The starting design was a 115-residue nanobody modelled against the strands of a DUF6504 domain-containing protein from Clostridia. Every structure and every change in binding described here was predicted by computation, and none was measured.

Target sequence: MEPTKLRVEWNKKRTPRFCWQGKWYTVQAMLDRWKDTGEWWKGDTPKLFLRLLAGQGVWEVYRDLQSGEWFLYRRYD

Starting nanobody, numbered sequentially rather than by an antibody scheme: QVQLQESGGGLVQAGGSLRLSCAVSGISSLKLAHYWYRQAPGKQRELVAIITSGGSAFYADSAKGRFTISRDNTKNTVYLQMDNLKPEDTAVYYCNAARRRGAYWGQGTQVTVSS

Folding the sequences together gives this model.
Amino acid sequence: MEPTKLRVEWNKKRTPRFCWQGKWYTVQAMLDRWKDTGEWWKGDTPKLFLRLLAGQGVWEVYRDLQSGEWFLYRRYD
Amino acid sequence: QVQLQESGGGLVQAGGSLRLSCAVSGISSLKLAHYWYRQAPGKQRELVAIITSGGSAFYADSAKGRFTISRDNTKNTVYLQMDNLKPEDTAVYYCNAARRRGAYWGQGTQVTVSS
């Protein structure tokens, strides 16, 4: 299954938000942040994970540190 | 091994109150963010409330002004105080906790609000 790429807008000068399935979600809080290298011997790249409160729900996203792109990891709704 | 156990559910009349408990074992509750979710029959599970490891609380719109999440560190327990209950609050309530990759769920406790 291909990871779902996210469009993100979170620089320091604006309220952070990301786009999922054509809808923008404003980030209300960062609930957790961690890095994980995974199984690098199987081709996993290092990732920065965020757990976010947005749109009345909890979202986990990550940045692939090799590509710099952001992806959806998990939703808790 | 981290375990979460909910309690405090039951049957209550509309306008009444309940306090749900989520007892945490295997780790200090201070290391975790804690979440209450609920799921009514035939509906998607929805977030109700969050308390962060730092003690900040966030609430879903449906819960604001009526529900209060809190933590008692001496009992390693997280609470959801639910006031002014309505039939629409009828659901199974789940305690959830997370830190980094670790995510833990309780088995749920039934809350039924009669009209």

The binder's Tyr35 in CDR1, with Ile50 and Phe58 in CDR2, covered a hydrophobic patch formed by target Ala29, Leu31, Leu53 and Val58. From CDR3, Arg100 and Arg101 met a more polar region comprising target Asp32, Trp34, Asp36 and Arg51, while framework Asp61 made a backbone hydrogen bond with target Gln56. Each mutation was made on the best design so far, called the template.

The first design changed binder phenylalanine 58 to tyrosine, at a position resting on target Ala29 and Leu53. The mutation was predicted to be neutral, and the template was kept. Tyrosine lay against the same residues, suggesting that the ring supplied the contact and the hydroxyl added little.

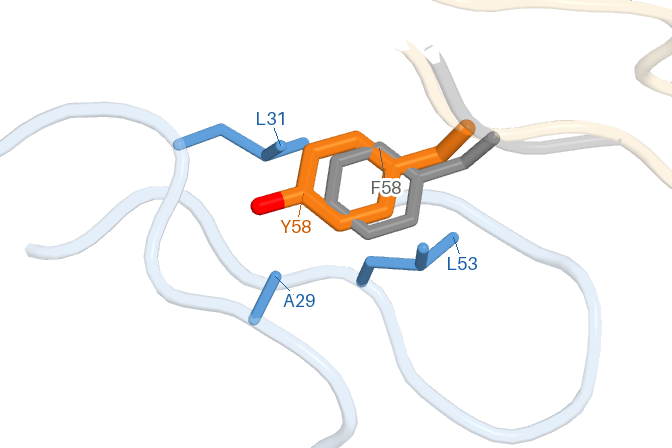
Phenylalanine 58 to tyrosine, with the old side chain in gray, the new in orange, and target Ala29, Leu31 and Leu53 in blue. Only one of the repeated predictions is pictured each time, with dashes for its possible hydrogen bonds; the text counts only contacts that most of the models share.

In CDR1, tyrosine 35 to tryptophan enlarged a ring that touched target Leu31 and Val58. This was computed to make little difference and was not adopted. The indole met target Arg51, Val58 and Tyr76, and binder Tyr37 gained contacts with target Tyr76 and Asp77. However, the backbone hydrogen bonds to target Gln56 and Asp32 disappeared, as did the packing of binder Arg101 against target Trp34. Gains and losses may have cancelled.

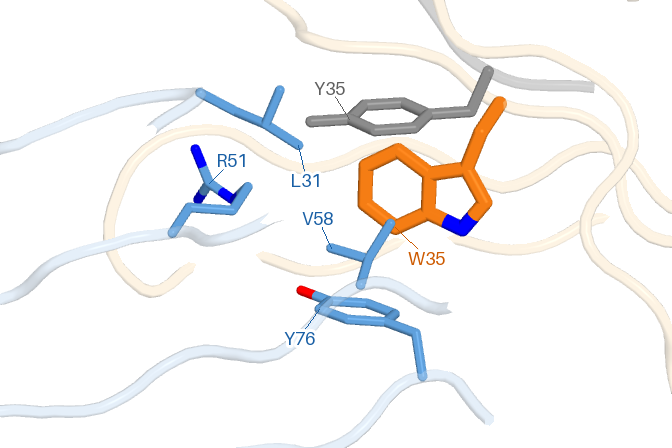
Tyrosine 35 to tryptophan, beside target Leu31, Arg51, Val58 and Tyr76.

Mutating binder phenylalanine 58 to leucine replaced the ring over target Ala29 and Leu53 with an aliphatic group. The change was predicted to be strongly deleterious, so phenylalanine stayed. The variant could not be placed reliably on the target. Hydrophobicity alone was apparently insufficient, perhaps because leucine lacks a broad, flat face.

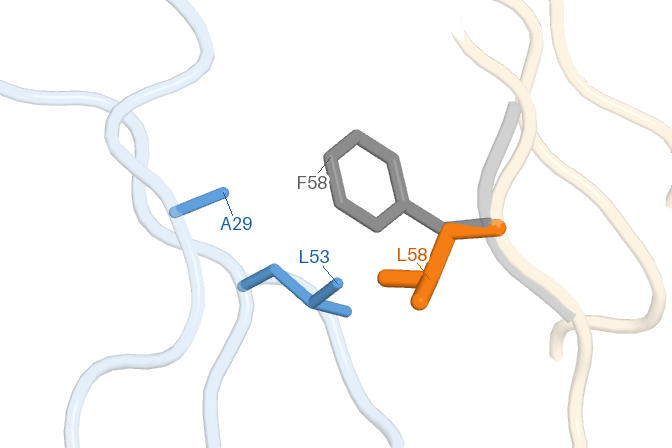
Phenylalanine 58 to leucine, laid onto the template's pose near target Ala29 and Leu53.

Binder tyrosine 35 to valine shortened the side chain that reached target Leu31 and Val58. It was computed to be unfavorable and was set aside. No dependable binding mode emerged, though a small, branched residue would plausibly fall short of the surface that tyrosine covered.

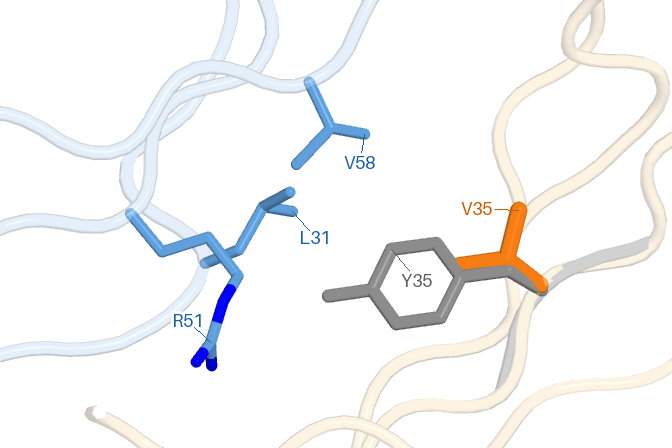
Tyrosine 35 to valine, superimposed on the template's pose with target Leu31, Arg51 and Val58.

Changing binder tyrosine 35 to phenylalanine removed only the hydroxyl from the ring on target Leu31 and Val58. The mutation was predicted to be deleterious, and tyrosine was retained. The binder's placement became uncertain. The hydroxyl therefore seemed to matter, but it had no identified hydrogen bond to the target, and the contacts did not explain its role.

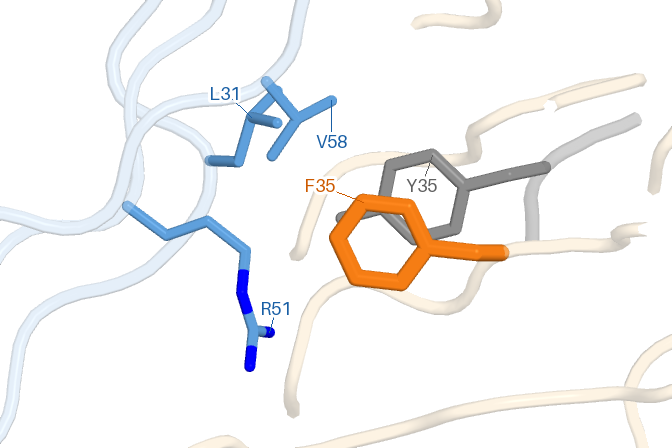
Tyrosine 35 to phenylalanine, with target Leu31, Arg51 and Val58.

In CDR3, arginine 100 was changed to histidine. The arginine had lain against target Trp34 and made backbone hydrogen bonds with Asp32 and Arg51. The substitution was computed to be favorable, and this design became the template. Histidine preserved those interactions and added a hydrogen bond to target Asp32. Its compact ring probably suited a site that offered an aromatic neighbor and a carboxylate close together.

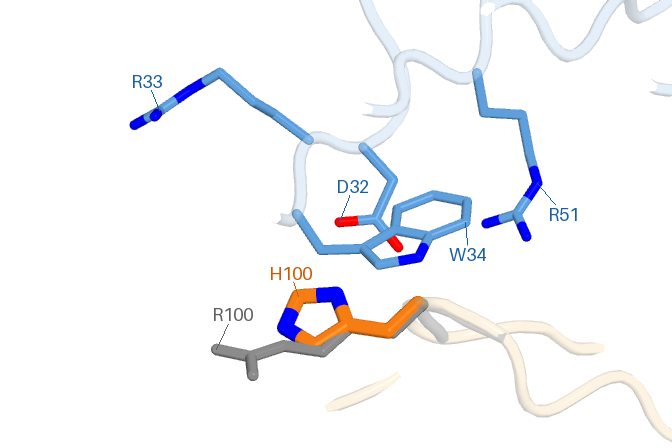
Arginine 100 to histidine, among target Asp32, Arg33, Trp34 and Arg51.

On the His100 template, phenylalanine 58 to isoleucine put a β-branched residue in place of the ring touching target Ala29 and Leu53. A strongly unfavorable effect was computed, and the design was dropped. As with leucine, no trustworthy pose was found, strengthening the inference that this part of the patch called for an aromatic ring.

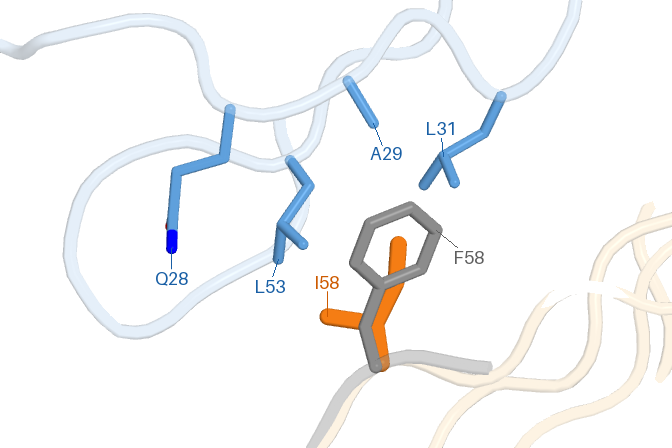
Phenylalanine 58 to isoleucine, overlaid on the template's pose with target Gln28, Ala29, Leu31 and Leu53.

Alanine 98 to threonine altered a CDR3 residue that only grazed target Arg51. It was predicted to be deleterious and was not carried forward. Threonine both packed against Arg51 and hydrogen-bonded to it, so the contacts did not account for the result. Crowding, or the cost of stripping water from polar groups, may have outweighed the new bond.

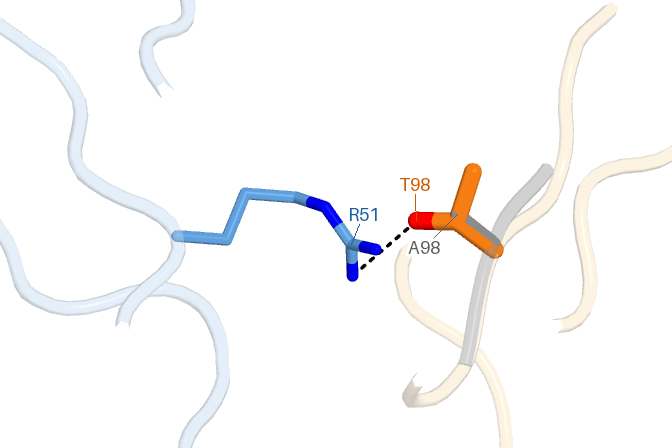
Alanine 98 to threonine, next to target Arg51.

Binder tyrosine 35 to aspartate introduced a charge where the ring had met target Leu31 and Val58. This was computed to be highly unfavorable, leaving the template unchanged. The complex could not be modelled with confidence. A short carboxylate would be expected to give up the ring's packing and to resist burial against nonpolar side chains.

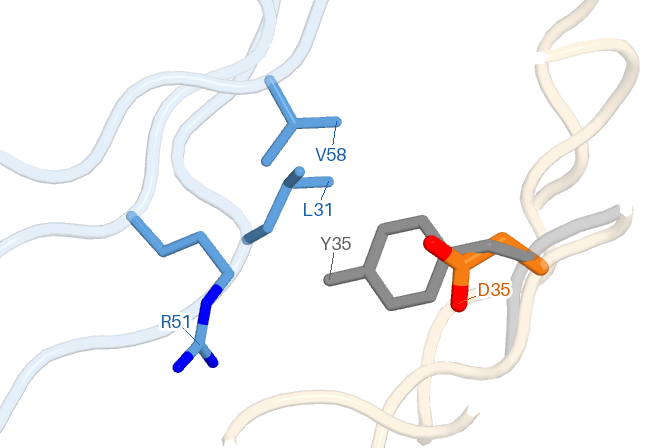
Tyrosine 35 to aspartate, laid onto the template's pose beside target Leu31, Arg51 and Val58.

Tyrosine 35 to tryptophan was then made in the binder carrying His100, again replacing the ring on target Leu31 and Val58. In this setting it was predicted to be deleterious and was rejected. The indole once more reached target Arg51, Val58 and Tyr76, and binder Tyr37, Leu47 and Thr52 gained contacts, but His100 lost its hydrogen bonds to target Asp32 and Arg51. The larger ring seemed to disturb position 100 in both backgrounds, at greater cost when histidine was there.

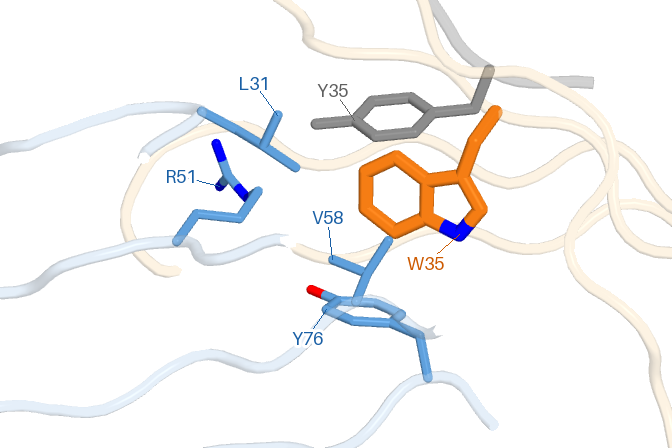
Tyrosine 35 to tryptophan, shown with target Leu31, Arg51, Val58 and Tyr76.

Arginine 101 to proline replaced a CDR3 side chain that lay against target Asp36 and formed a salt bridge with it. The computed effect was unfavorable, and arginine remained. Proline found no lasting partner and the binder shifted, separating its Ile50 from target Leu31 and its Phe58 from target Ala29, and breaking the added bond between His100 and target Asp32. Both the missing charge and the restricted backbone could have contributed.

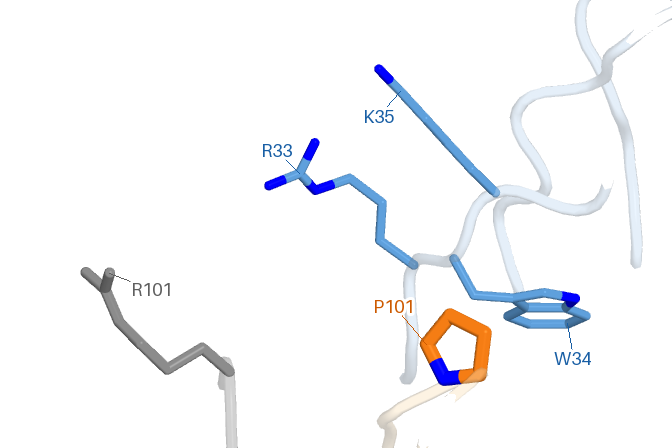
Arginine 101 to proline, with the old binder laid onto the new pose near target Arg33, Trp34 and Lys35.

Phenylalanine 58 to tyrosine was repeated on the His100 template, at the contact with target Ala29 and Leu53. It was again predicted to be neutral, and phenylalanine was kept. The same packing persisted, consistent with a site that accepted either six-membered ring.

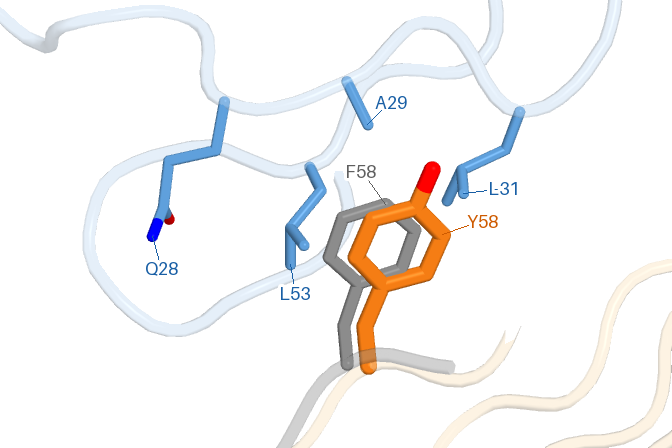
Phenylalanine 58 to tyrosine, alongside target Gln28, Ala29, Leu31 and Leu53.

In CDR2, isoleucine 50 to tryptophan enlarged a residue seated on target Leu31 and Leu53. The mutation was computed to be strongly unfavorable and was discarded. No reliable arrangement of the partners was obtained, possibly because the indole was too bulky for the middle of the hydrophobic patch.

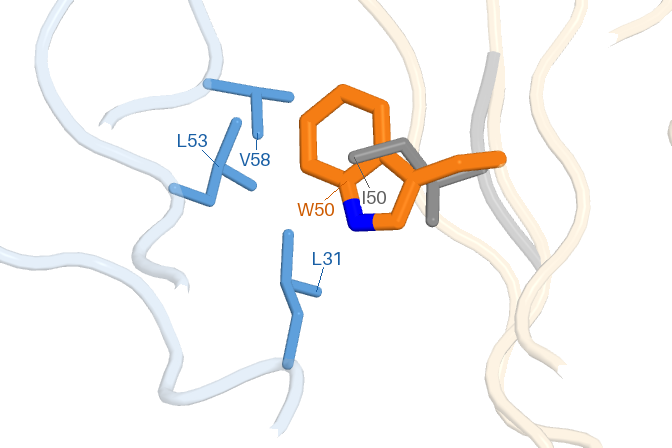
Isoleucine 50 to tryptophan, superimposed on the template's pose with target Leu31, Leu53 and Val58.

Binder alanine 98 to glutamate placed an acid where the methyl group had brushed target Arg51. The prediction was strongly deleterious, so alanine stayed. Despite the nearby positive charge, the variant had no well-defined pose. Taken with threonine, this suggested a position with little tolerance for larger, more polar groups.

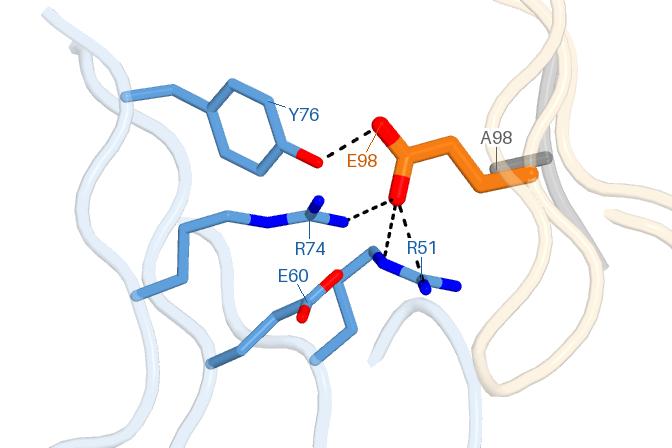
Alanine 98 to glutamate, with target Arg51, Glu60, Arg74 and Tyr76.

Binder isoleucine 50 to serine substituted a small polar residue at the contact with target Leu31 and Leu53. It was computed to be highly unfavorable and was not retained. The binding geometry was uncertain, but serine probably left the leucines poorly covered. Together with the tryptophan result, this pointed to a need for a nonpolar side chain of moderate size.

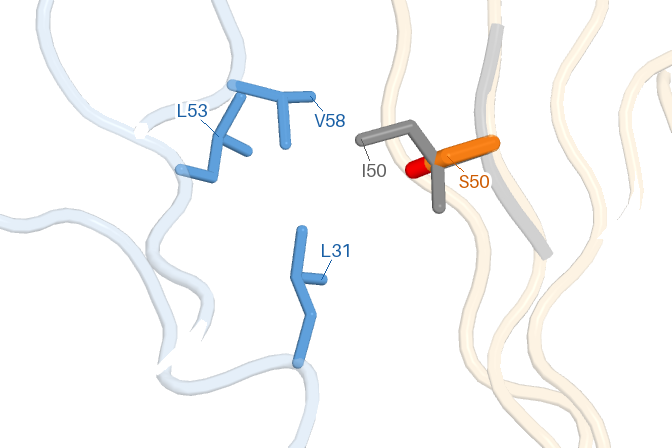
Isoleucine 50 to serine, overlaid on the template's pose near target Leu31, Leu53 and Val58.

Alanine 103 to serine added a hydroxyl to a CDR3 residue in marginal contact with target Tyr76. This was predicted to be beneficial, and Ser103 joined His100 in the template. Serine hydrogen-bonded to Tyr76, a loop residue near the end of the target chain, while binder Leu47 gained contact with target Gly57. The hydroxyl likely supplied a polar partner with little added bulk.

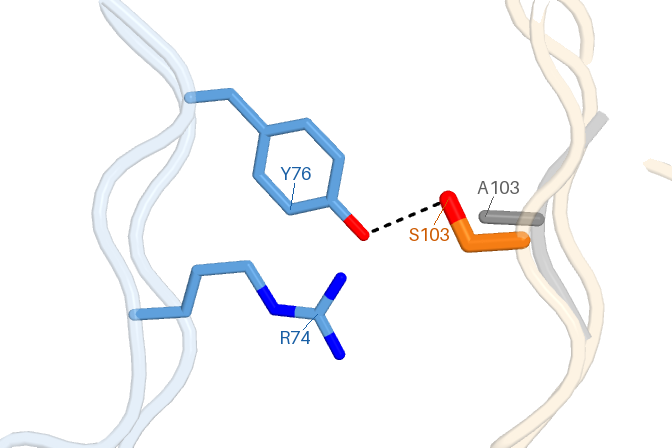
Alanine 103 to serine, beside target Arg74 and Tyr76.

At the neighboring binder position, glycine 102 to tyrosine added a ring where there had been only a glancing contact with target Arg51. The mutation was computed to be favorable and entered the template. Tyrosine made no persistent contact with the target, so direct interactions did not explain the gain. Replacing a flexible glycine may have steadied CDR3.

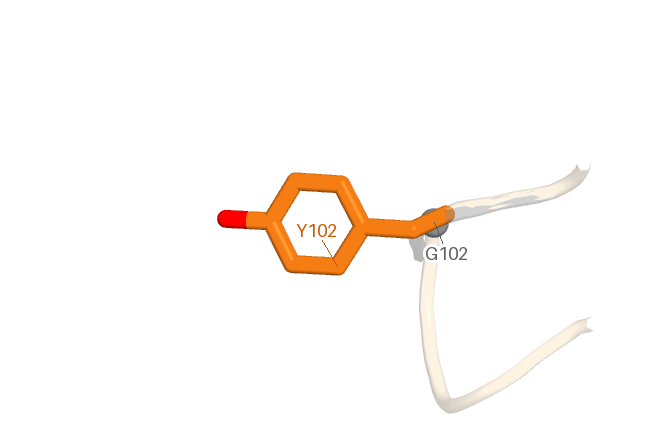
Glycine 102 to tyrosine, with no target residue near enough to be drawn.

With His100, Tyr102 and Ser103 in place, binder arginine 101 to proline again replaced the salt-bridge partner of target Asp36. It was predicted to be strongly deleterious, and the template stood. Proline had no stable target contact. Although binder His100 gained a hydrogen bond to target Trp34, framework Tyr37 and Arg45 lost their contacts with target Tyr76, and Leu47 parted from target Val58. In both backgrounds, the disturbance appeared to spread well beyond the mutated residue.

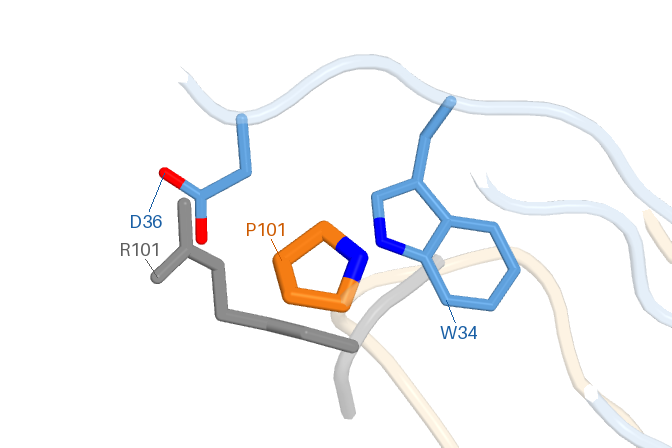
Arginine 101 to proline, near target Trp34 and Asp36.

The best design overall combined arginine 100 to histidine, glycine 102 to tyrosine and alanine 103 to serine, all in CDR3. Relative to the start, the combination was predicted to be strongly beneficial, and its interface was modelled with confidence.

Final nanobody: QVQLQESGGGLVQAGGSLRLSCAVSGISSLKLAHYWYRQAPGKQRELVAIITSGGSAFYADSAKGRFTISRDNTKNTVYLQMDNLKPEDTAVYYCNAARHRYSYWGQGTQVTVSS

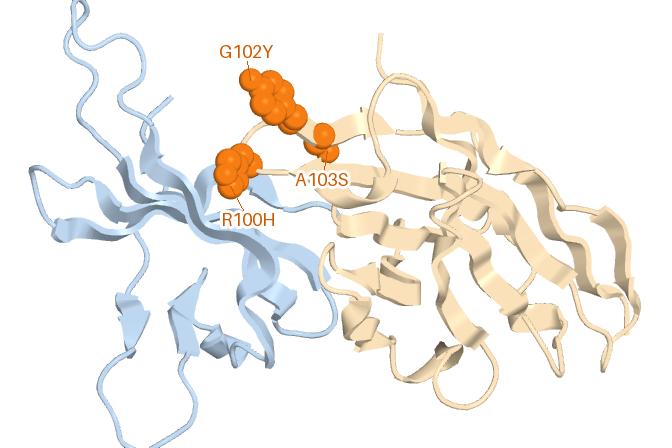
The final complex, with the target in pale blue, the binder in pale orange and the side chains that differ from the start as orange spheres.

The predictions favored a binder that closely matched the target's hydrophobic patch: tyrosine at 35 against Leu31 and Val58, isoleucine at 50 against Leu31 and Leu53, and phenylalanine or tyrosine at 58 against Ala29 and Leu53. The framework supported this core, with Tyr37 and Trp105 against target Tyr76, Arg45 bonded to that residue's backbone, Leu47 on target Val58, and Asp61 linked to target Gln56. In CDR3 they favored histidine at 100 for target Asp32, Trp34 and Arg51, arginine at 101 for target Asp36, tyrosine over glycine at 102, and serine at 103 for target Tyr76. They argued against aliphatic replacements at 58, very bulky or small polar residues at 50, larger polar residues in place of Ala98, proline at 101, and replacing Tyr35, above all with an acid.